The target was MazF2, a bacterial mRNA interferase. Its binding site combined exposed strand edges, which a binder strand could pair with, and neighboring helices and loops bearing both hydrophobic and charged side chains.

Target sequence: MTSKSFLIIQANEFNRSKINTVIVAVITSNLALASAPGNVHLGSRSSGLPKESVVNISQLITIDRRFLTERIRPIEPQKMKEVEAGIRLVLAL

The starting 63-residue minibinder: VSLSSFPKNSGGKSALELAVELIDEAYADDPDNPESTEFARWVKEGEDLRGTIFRASDELEEQ

Computed backbone of the complex, before any changes:
């Protein structure tokens, strides 16, 4: 089984709280998903990941913080704005 | 409408502040508190982690 990458989408006020979980979006190297409305492409160089990847805004999940074993890096602010728009699309907000 | 735009309650707290206080109260004595995690380490260093990529490892094979 290989490691998985996740993007933290939970508000920082909750991240600083004592809650034991965090809400994340799944990151995948399946580039076919890049064409789905709202999904966000990440280049390997800018993300620090070994491959081009896609933030899959259709897979917003809650996981235990203990599963997150390695901090990679923040994505570019422009990319995060795109993620935010995709989340609004998927959640009908 | 974001939570921060909601009218404050009678105590002067935003909905977000109240939600966090209730969470902290609920988890105050949780024995599974994730204090030793990589996530918690970066939070303690003052990092705003929203928008950050993390990896989760689940090692199955020694190759």
């Amino acid at each position: 089984m290989t490691s998985k990458s996740f993007l933290i989408i939970q508000a920082n006020e909750f991240n600083r709280s004592k809650i034991n979980t965090v809400i994340v979006a799944v990151i995948t190297s399946n580039l076919a998903l890049a064409s789905a409305p709202g999904n966000v492409h990440l280049g390997s160089r800018s993300s620090g990941l070994p491959k081009e990847s896609v933030v899959n805004i259709s897979q917003l999940i809650t996981i235990d913080r203990r599963f997150l074993t390695e901090r990679i890096r923040p994505i570019e602010p422009q990319k995060m704005k795109e993620v935010e728009a995709g989340i609004r699309l998927v959640l009908a907000l | 409408v974001s939570l921060s735009s909601f009218p404050k309650n009678s105590g002067g707290k935003s909905a977000l502040e109240l939600a966090v206080e209730l969470i902290d109260e609920a988890y105050a004595d949780d024995p599974d508190n994730p204090e030793s995690t990589e996530f918690a380490r970066w939070v303690k260093e003052g990092e705003d982690l929203r928008g950050t990529i993390f990896r989760a490892s689940d090692e199955l094979e020694e190759q």

Every structure and binding effect here was computed, not measured. Each variant was made from the best design so far, called the parent. Mutated positions belong to the binder, and the residues they touch belong to the target.

## V43A and L60Y

V43, in the binder's second helix, rested against target R16, while L60, in the third, had no steady partner. The predicted outcome of mutating both was better binding. A43 still touched R16, and Y60 reached K4, F6 and F67. The new aromatic packing probably helped, though neither mutation was tested alone. Both were kept.

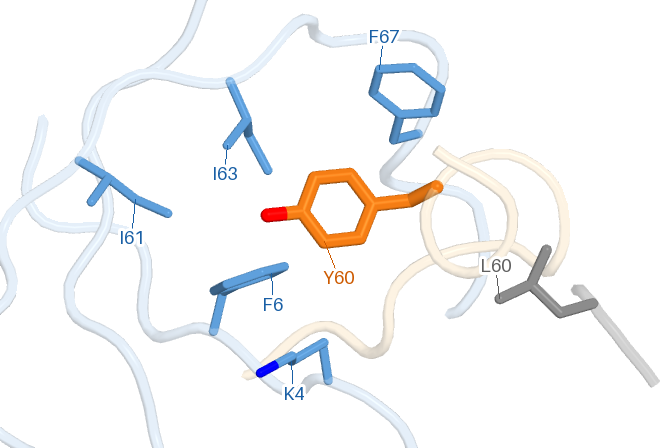
L60Y near target K4, F6 and F67, with the old binder overlaid on the new pose, the old side chain gray, the new one orange and target residues blue. The close-ups each come from a single predicted structure, whose polar contacts are dashed; some don't hold up in repeat predictions, and the text doesn't count them.

## A56W and Q63M

A56, just past the binder's strand, touched F6 and bonded to the backbone of K4; the terminal Q63 touched F67. The change hurt predicted binding. W56 reached F67 but lost the backbone bond, and M63 had no steady contact. Binder Y60 also lost F6, suggesting that tryptophan crowded this patch.

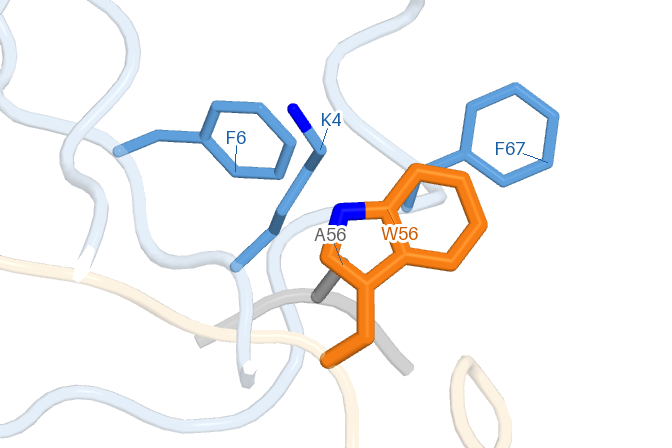
A56W beside target K4, F6 and F67.

## L16Y, F54V and R55Y

First-helix L16 touched E13 and F14. On the strand, F54 lay against I8, L68, E70 and R71, and R55 formed a salt bridge with E70. Against the parent, these mutations diminished modelled binding. The tyrosines added contacts, but perhaps too little to repay the lost salt bridge and phenyl ring.

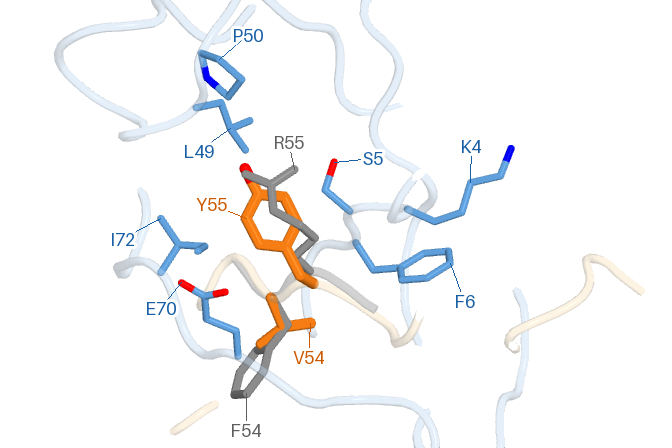
R55Y and F54V with target S5, F6, E70 and I72.

## Y27F and E47Q

First-helix Y27 lay along the target's K18, I19 and N20 loop, and loop residue E47 paired with R71. Predicted binding was preserved. F27 kept the packing and Q47 hydrogen-bonded to R71, so the hydroxyl and the charge seemed dispensable. The parent stayed.

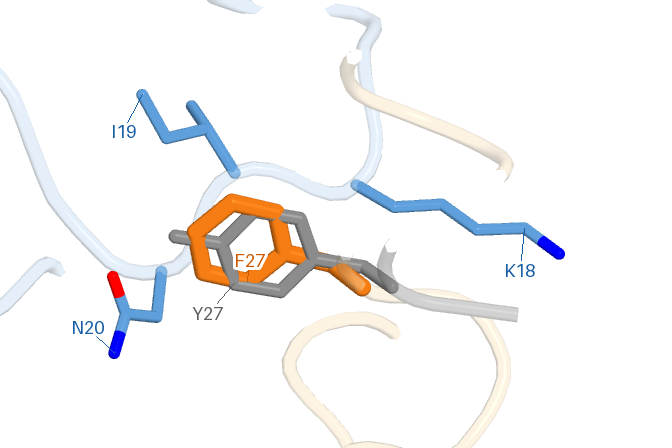
Y27F against target K18, I19 and N20.

## V20H, Y27Q and A28W

First-helix V20 touched E13, Y27 covered the K18 loop, and A28 grazed K18. The computed result was essentially no change in binding. Q27 only brushed N20, while H20 and W28 both leaned on K18, possibly compensating for the missing tyrosine. None was kept.

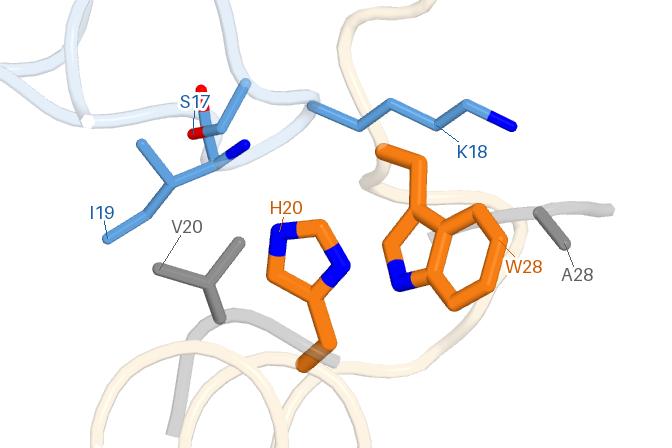
V20H and A28W near target S17, K18 and I19, with the old binder overlaid on the new pose.

## P34Q, I53F and A56I

Loop residue P34 touched N20, strand residue I53 nestled among target I27, S47, L49, I72 and I75, and A56 touched F6. This combination weakened predicted binding. All three replacements reached more residues, but binder E59 lost its salt bridge to R66 and binder S57 lost T69. The extra bulk may have fitted poorly.

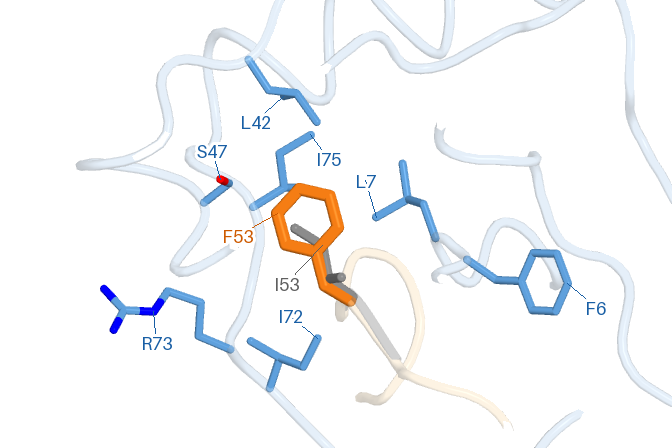
I53F among target L7, L42, S47, I72 and I75.

## A40S, K44A and T52V

In the second helix, A40 grazed R65 and K44 had no steady partner; strand residue T52 touched R71 and R73. Relative to the parent, expected binding hardly moved. S40 hydrogen-bonded to R65 and V52 added P74, but losses along the binder's tail may have offset these gains. The parent stood.

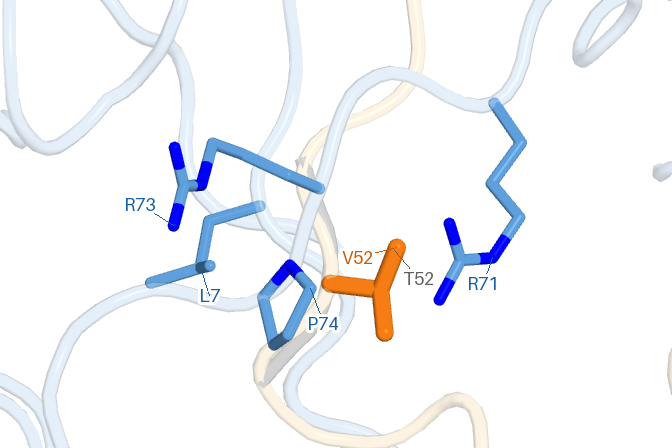
T52V beside target R71, R73 and P74.

## Y27D, S57T and E61D

Y27 covered the K18 loop, loop residue S57 touched F67 and T69, and third-helix E61 touched S3 and bonded to K4's backbone. Predicted binding was severely impaired. D27 scarcely reached the loop, T57 lost its packing against F67, and D61 lost the hydrogen bond. Since glutamine had been tolerated at 27 alongside other mutations, ring loss alone seemed an incomplete explanation.

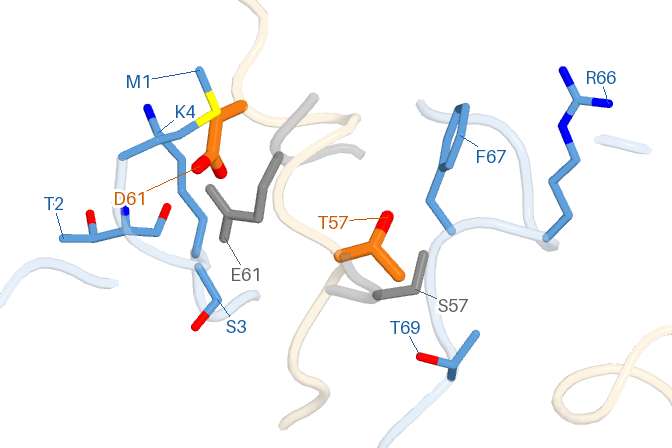
E61D and S57T with target S3, K4, F67 and T69.

## L16V and D48K

L16 touched E13 and F14, while loop residue D48 touched N12 and formed a salt bridge with R16. The modelled outcome was an improvement in binding. V16 kept only E13, K48 gave up the salt bridge, and binder A19 settled against F14. These contacts did not readily explain the gain. Both mutations were carried forward.

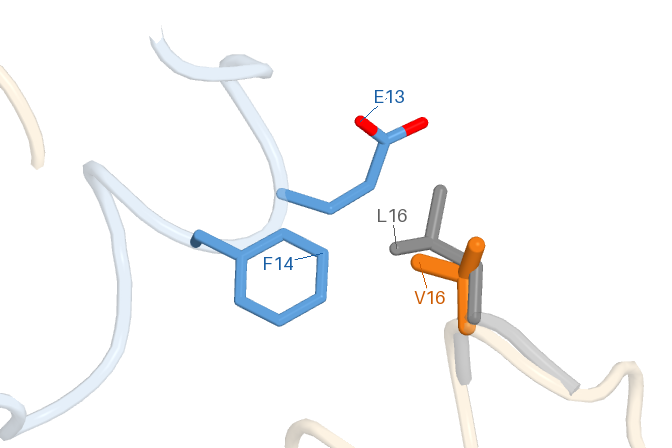
L16V beside target E13 and F14.

## L3N, D32N and A40S

Loop residues L3 and D32 had no steady target contact, and A40 grazed R65. The change helped predicted binding, making this the new parent. The only new interaction was a hydrogen bond from S40 to R65. It may have contributed, but it had also formed in an earlier neutral variant, so the asparagines could have mattered too.

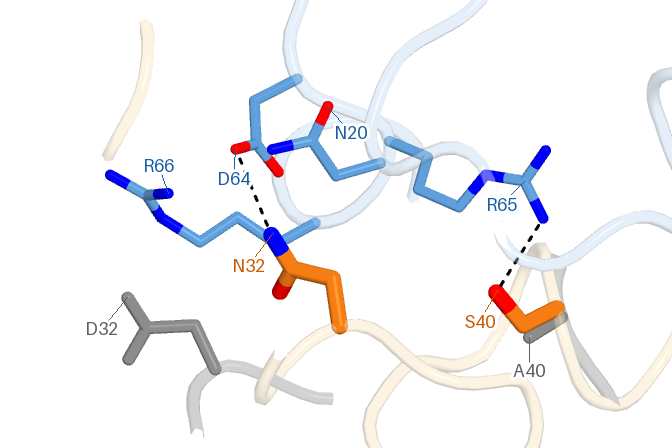
D32N and A40S with target N20 and R65, the old binder overlaid on the new pose.

## E35R and T37S

In the loop before the second helix, E35 had no steady partner and T37 touched R66. Compared with the parent, computed binding was about equal. S37 kept that contact and R35 merely brushed K18, suggesting a tolerant loop. Neither was retained.

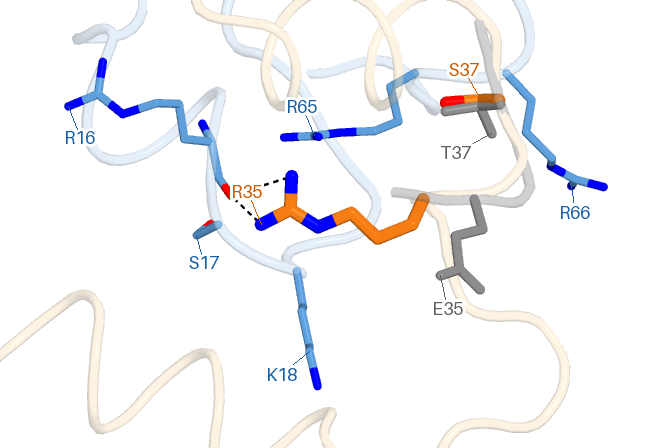
T37S and E35R near target K18 and R66.

## F54R and E62G

F54 lay against I8, L68, E70 and R71, while third-helix E62 grazed M1. Binding was predicted to suffer. R54 kept the backbone bond to F6, but put a positive charge near R71 and two hydrophobic side chains, a likely penalty. G62 made no steady contact.

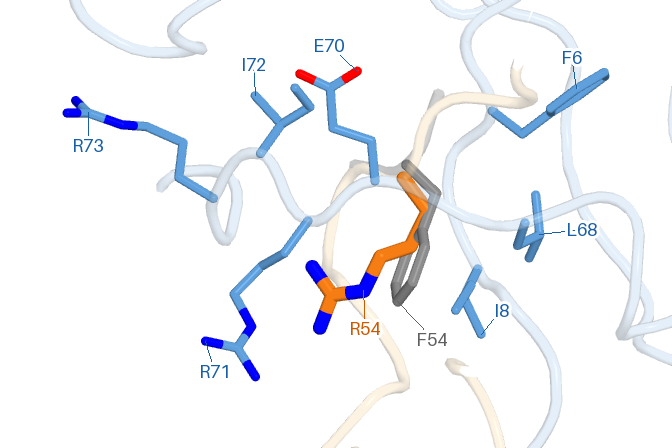
F54R among target I8, L68 and R71.

## S57E and E59M

S57 bonded to the backbone of F67, and third-helix E59 touched F67 and paired with R66. The predicted result was a decline in binding. Those contacts vanished, E57 sat near the like-charged E70, and binder Y60 lost F6 and F67. Neutral variants had also lost the R66 salt bridge, so repulsion and a dislodged tail seemed likelier causes.

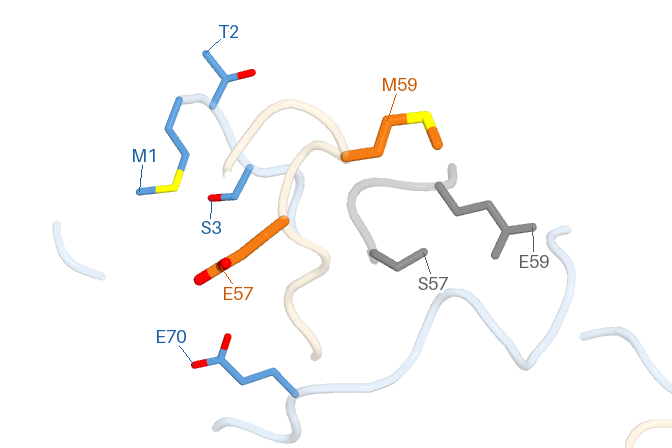
S57E and E59M with target S3 and E70, the old binder overlaid on the new pose.

## E35R, T52V and E61L

E35 lacked a steady partner, T52 touched R71 and R73, and E61 lay along target M1 through K4. The change was neutral for modelled binding and was not kept. R35 found no steady contact, V52 again added P74, and L61 touched only K4, without the hydrogen bond. That bond appeared inessential.

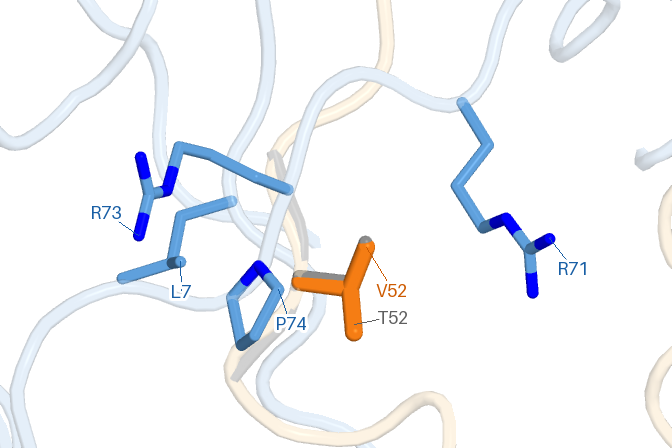
T52V with target L7, R71, R73 and P74.

## F54E and R55N

F54 covered the I8 and L68 patch, and R55 paired with E70. Judged against the parent, the mutations lowered expected binding. N55 hydrogen-bonded to S5 and E70 but lost the salt bridge, while E54 placed a carboxylate against hydrophobic residues. Either could have been costly.

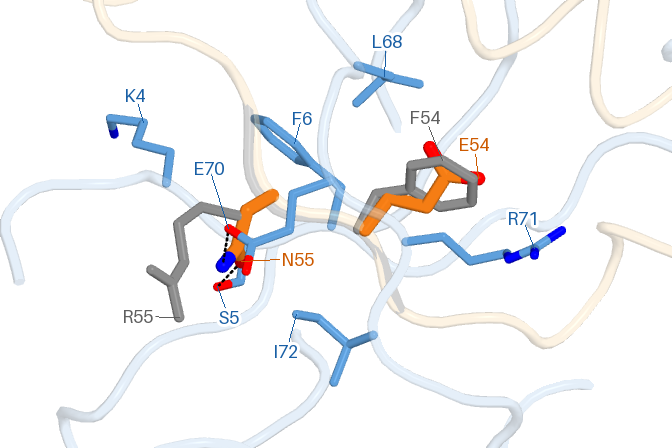
R55N and F54E near target S5, L68, E70 and R71.

## A28Q, D30W and F54Q

Loop residues A28 and D30 grazed K18 and N20, respectively, and F54 covered I8 and L68. Predicted binding was greatly impaired. The variant could not be placed reliably on the target, so its contacts were unknown. Losing the phenyl ring was a plausible cause, given the other replacements at 54.

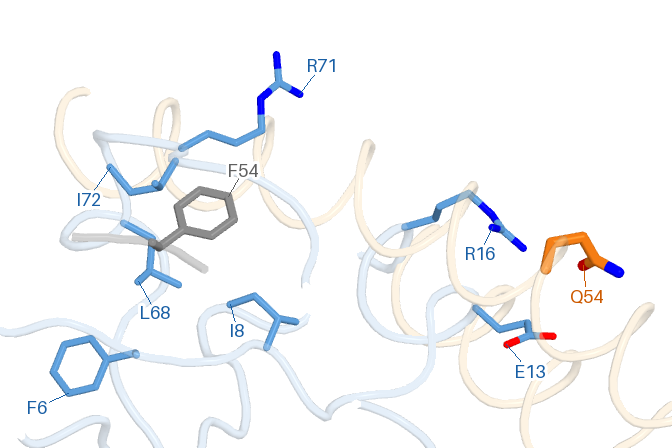
F54Q near target I8, L68 and R71, with the variant overlaid on the earlier design's pose.

## What the predictions favored

The best design overall: VSNSSFPKNSGGKSAVELAVELIDEAYADDPNNPESTEFSRWAKEGEKLRGTIFRASDEYEEQ

It carried L3N, L16V, D32N, A40S, V43A, D48K and L60Y. Its predicted binding was far better than the starting design's, and its interface was modelled with confidence.

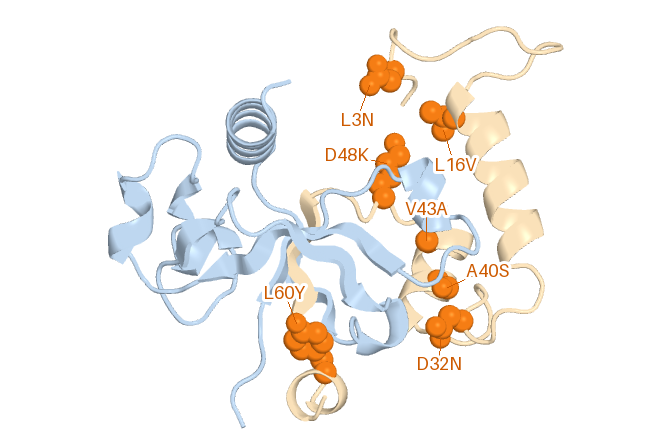
The final complex, with the target pale blue, the binder pale orange and side chains that differ from the start as orange spheres.

The predictions favored a binder strand at positions 51 to 55, bonded to target backbone on both sides. It did best with isoleucine at 53 in a hydrophobic pocket, phenylalanine at 54 over target I8 and L68, and arginine at 55 beside target E70. Every variant replacing F54 fared worse, though each carried other mutations. Binder F39, against target I8, V22 and L68, and binder R50, paired with target E84, also looked central but were never varied.

Beyond the strand, the favored binder had small residues at 56 and 57, an aromatic ring at 60 against target F6 and F67, and possibly serine at 40 for target R65. Binder positions 35, 37, 47 and 52 tolerated the substitutions tried, and phenylalanine could stand in at 27. The predictions disfavored variants with extra bulk at 53 or 56, a small, polar or charged residue at 54, or an acidic one at 27 or 57.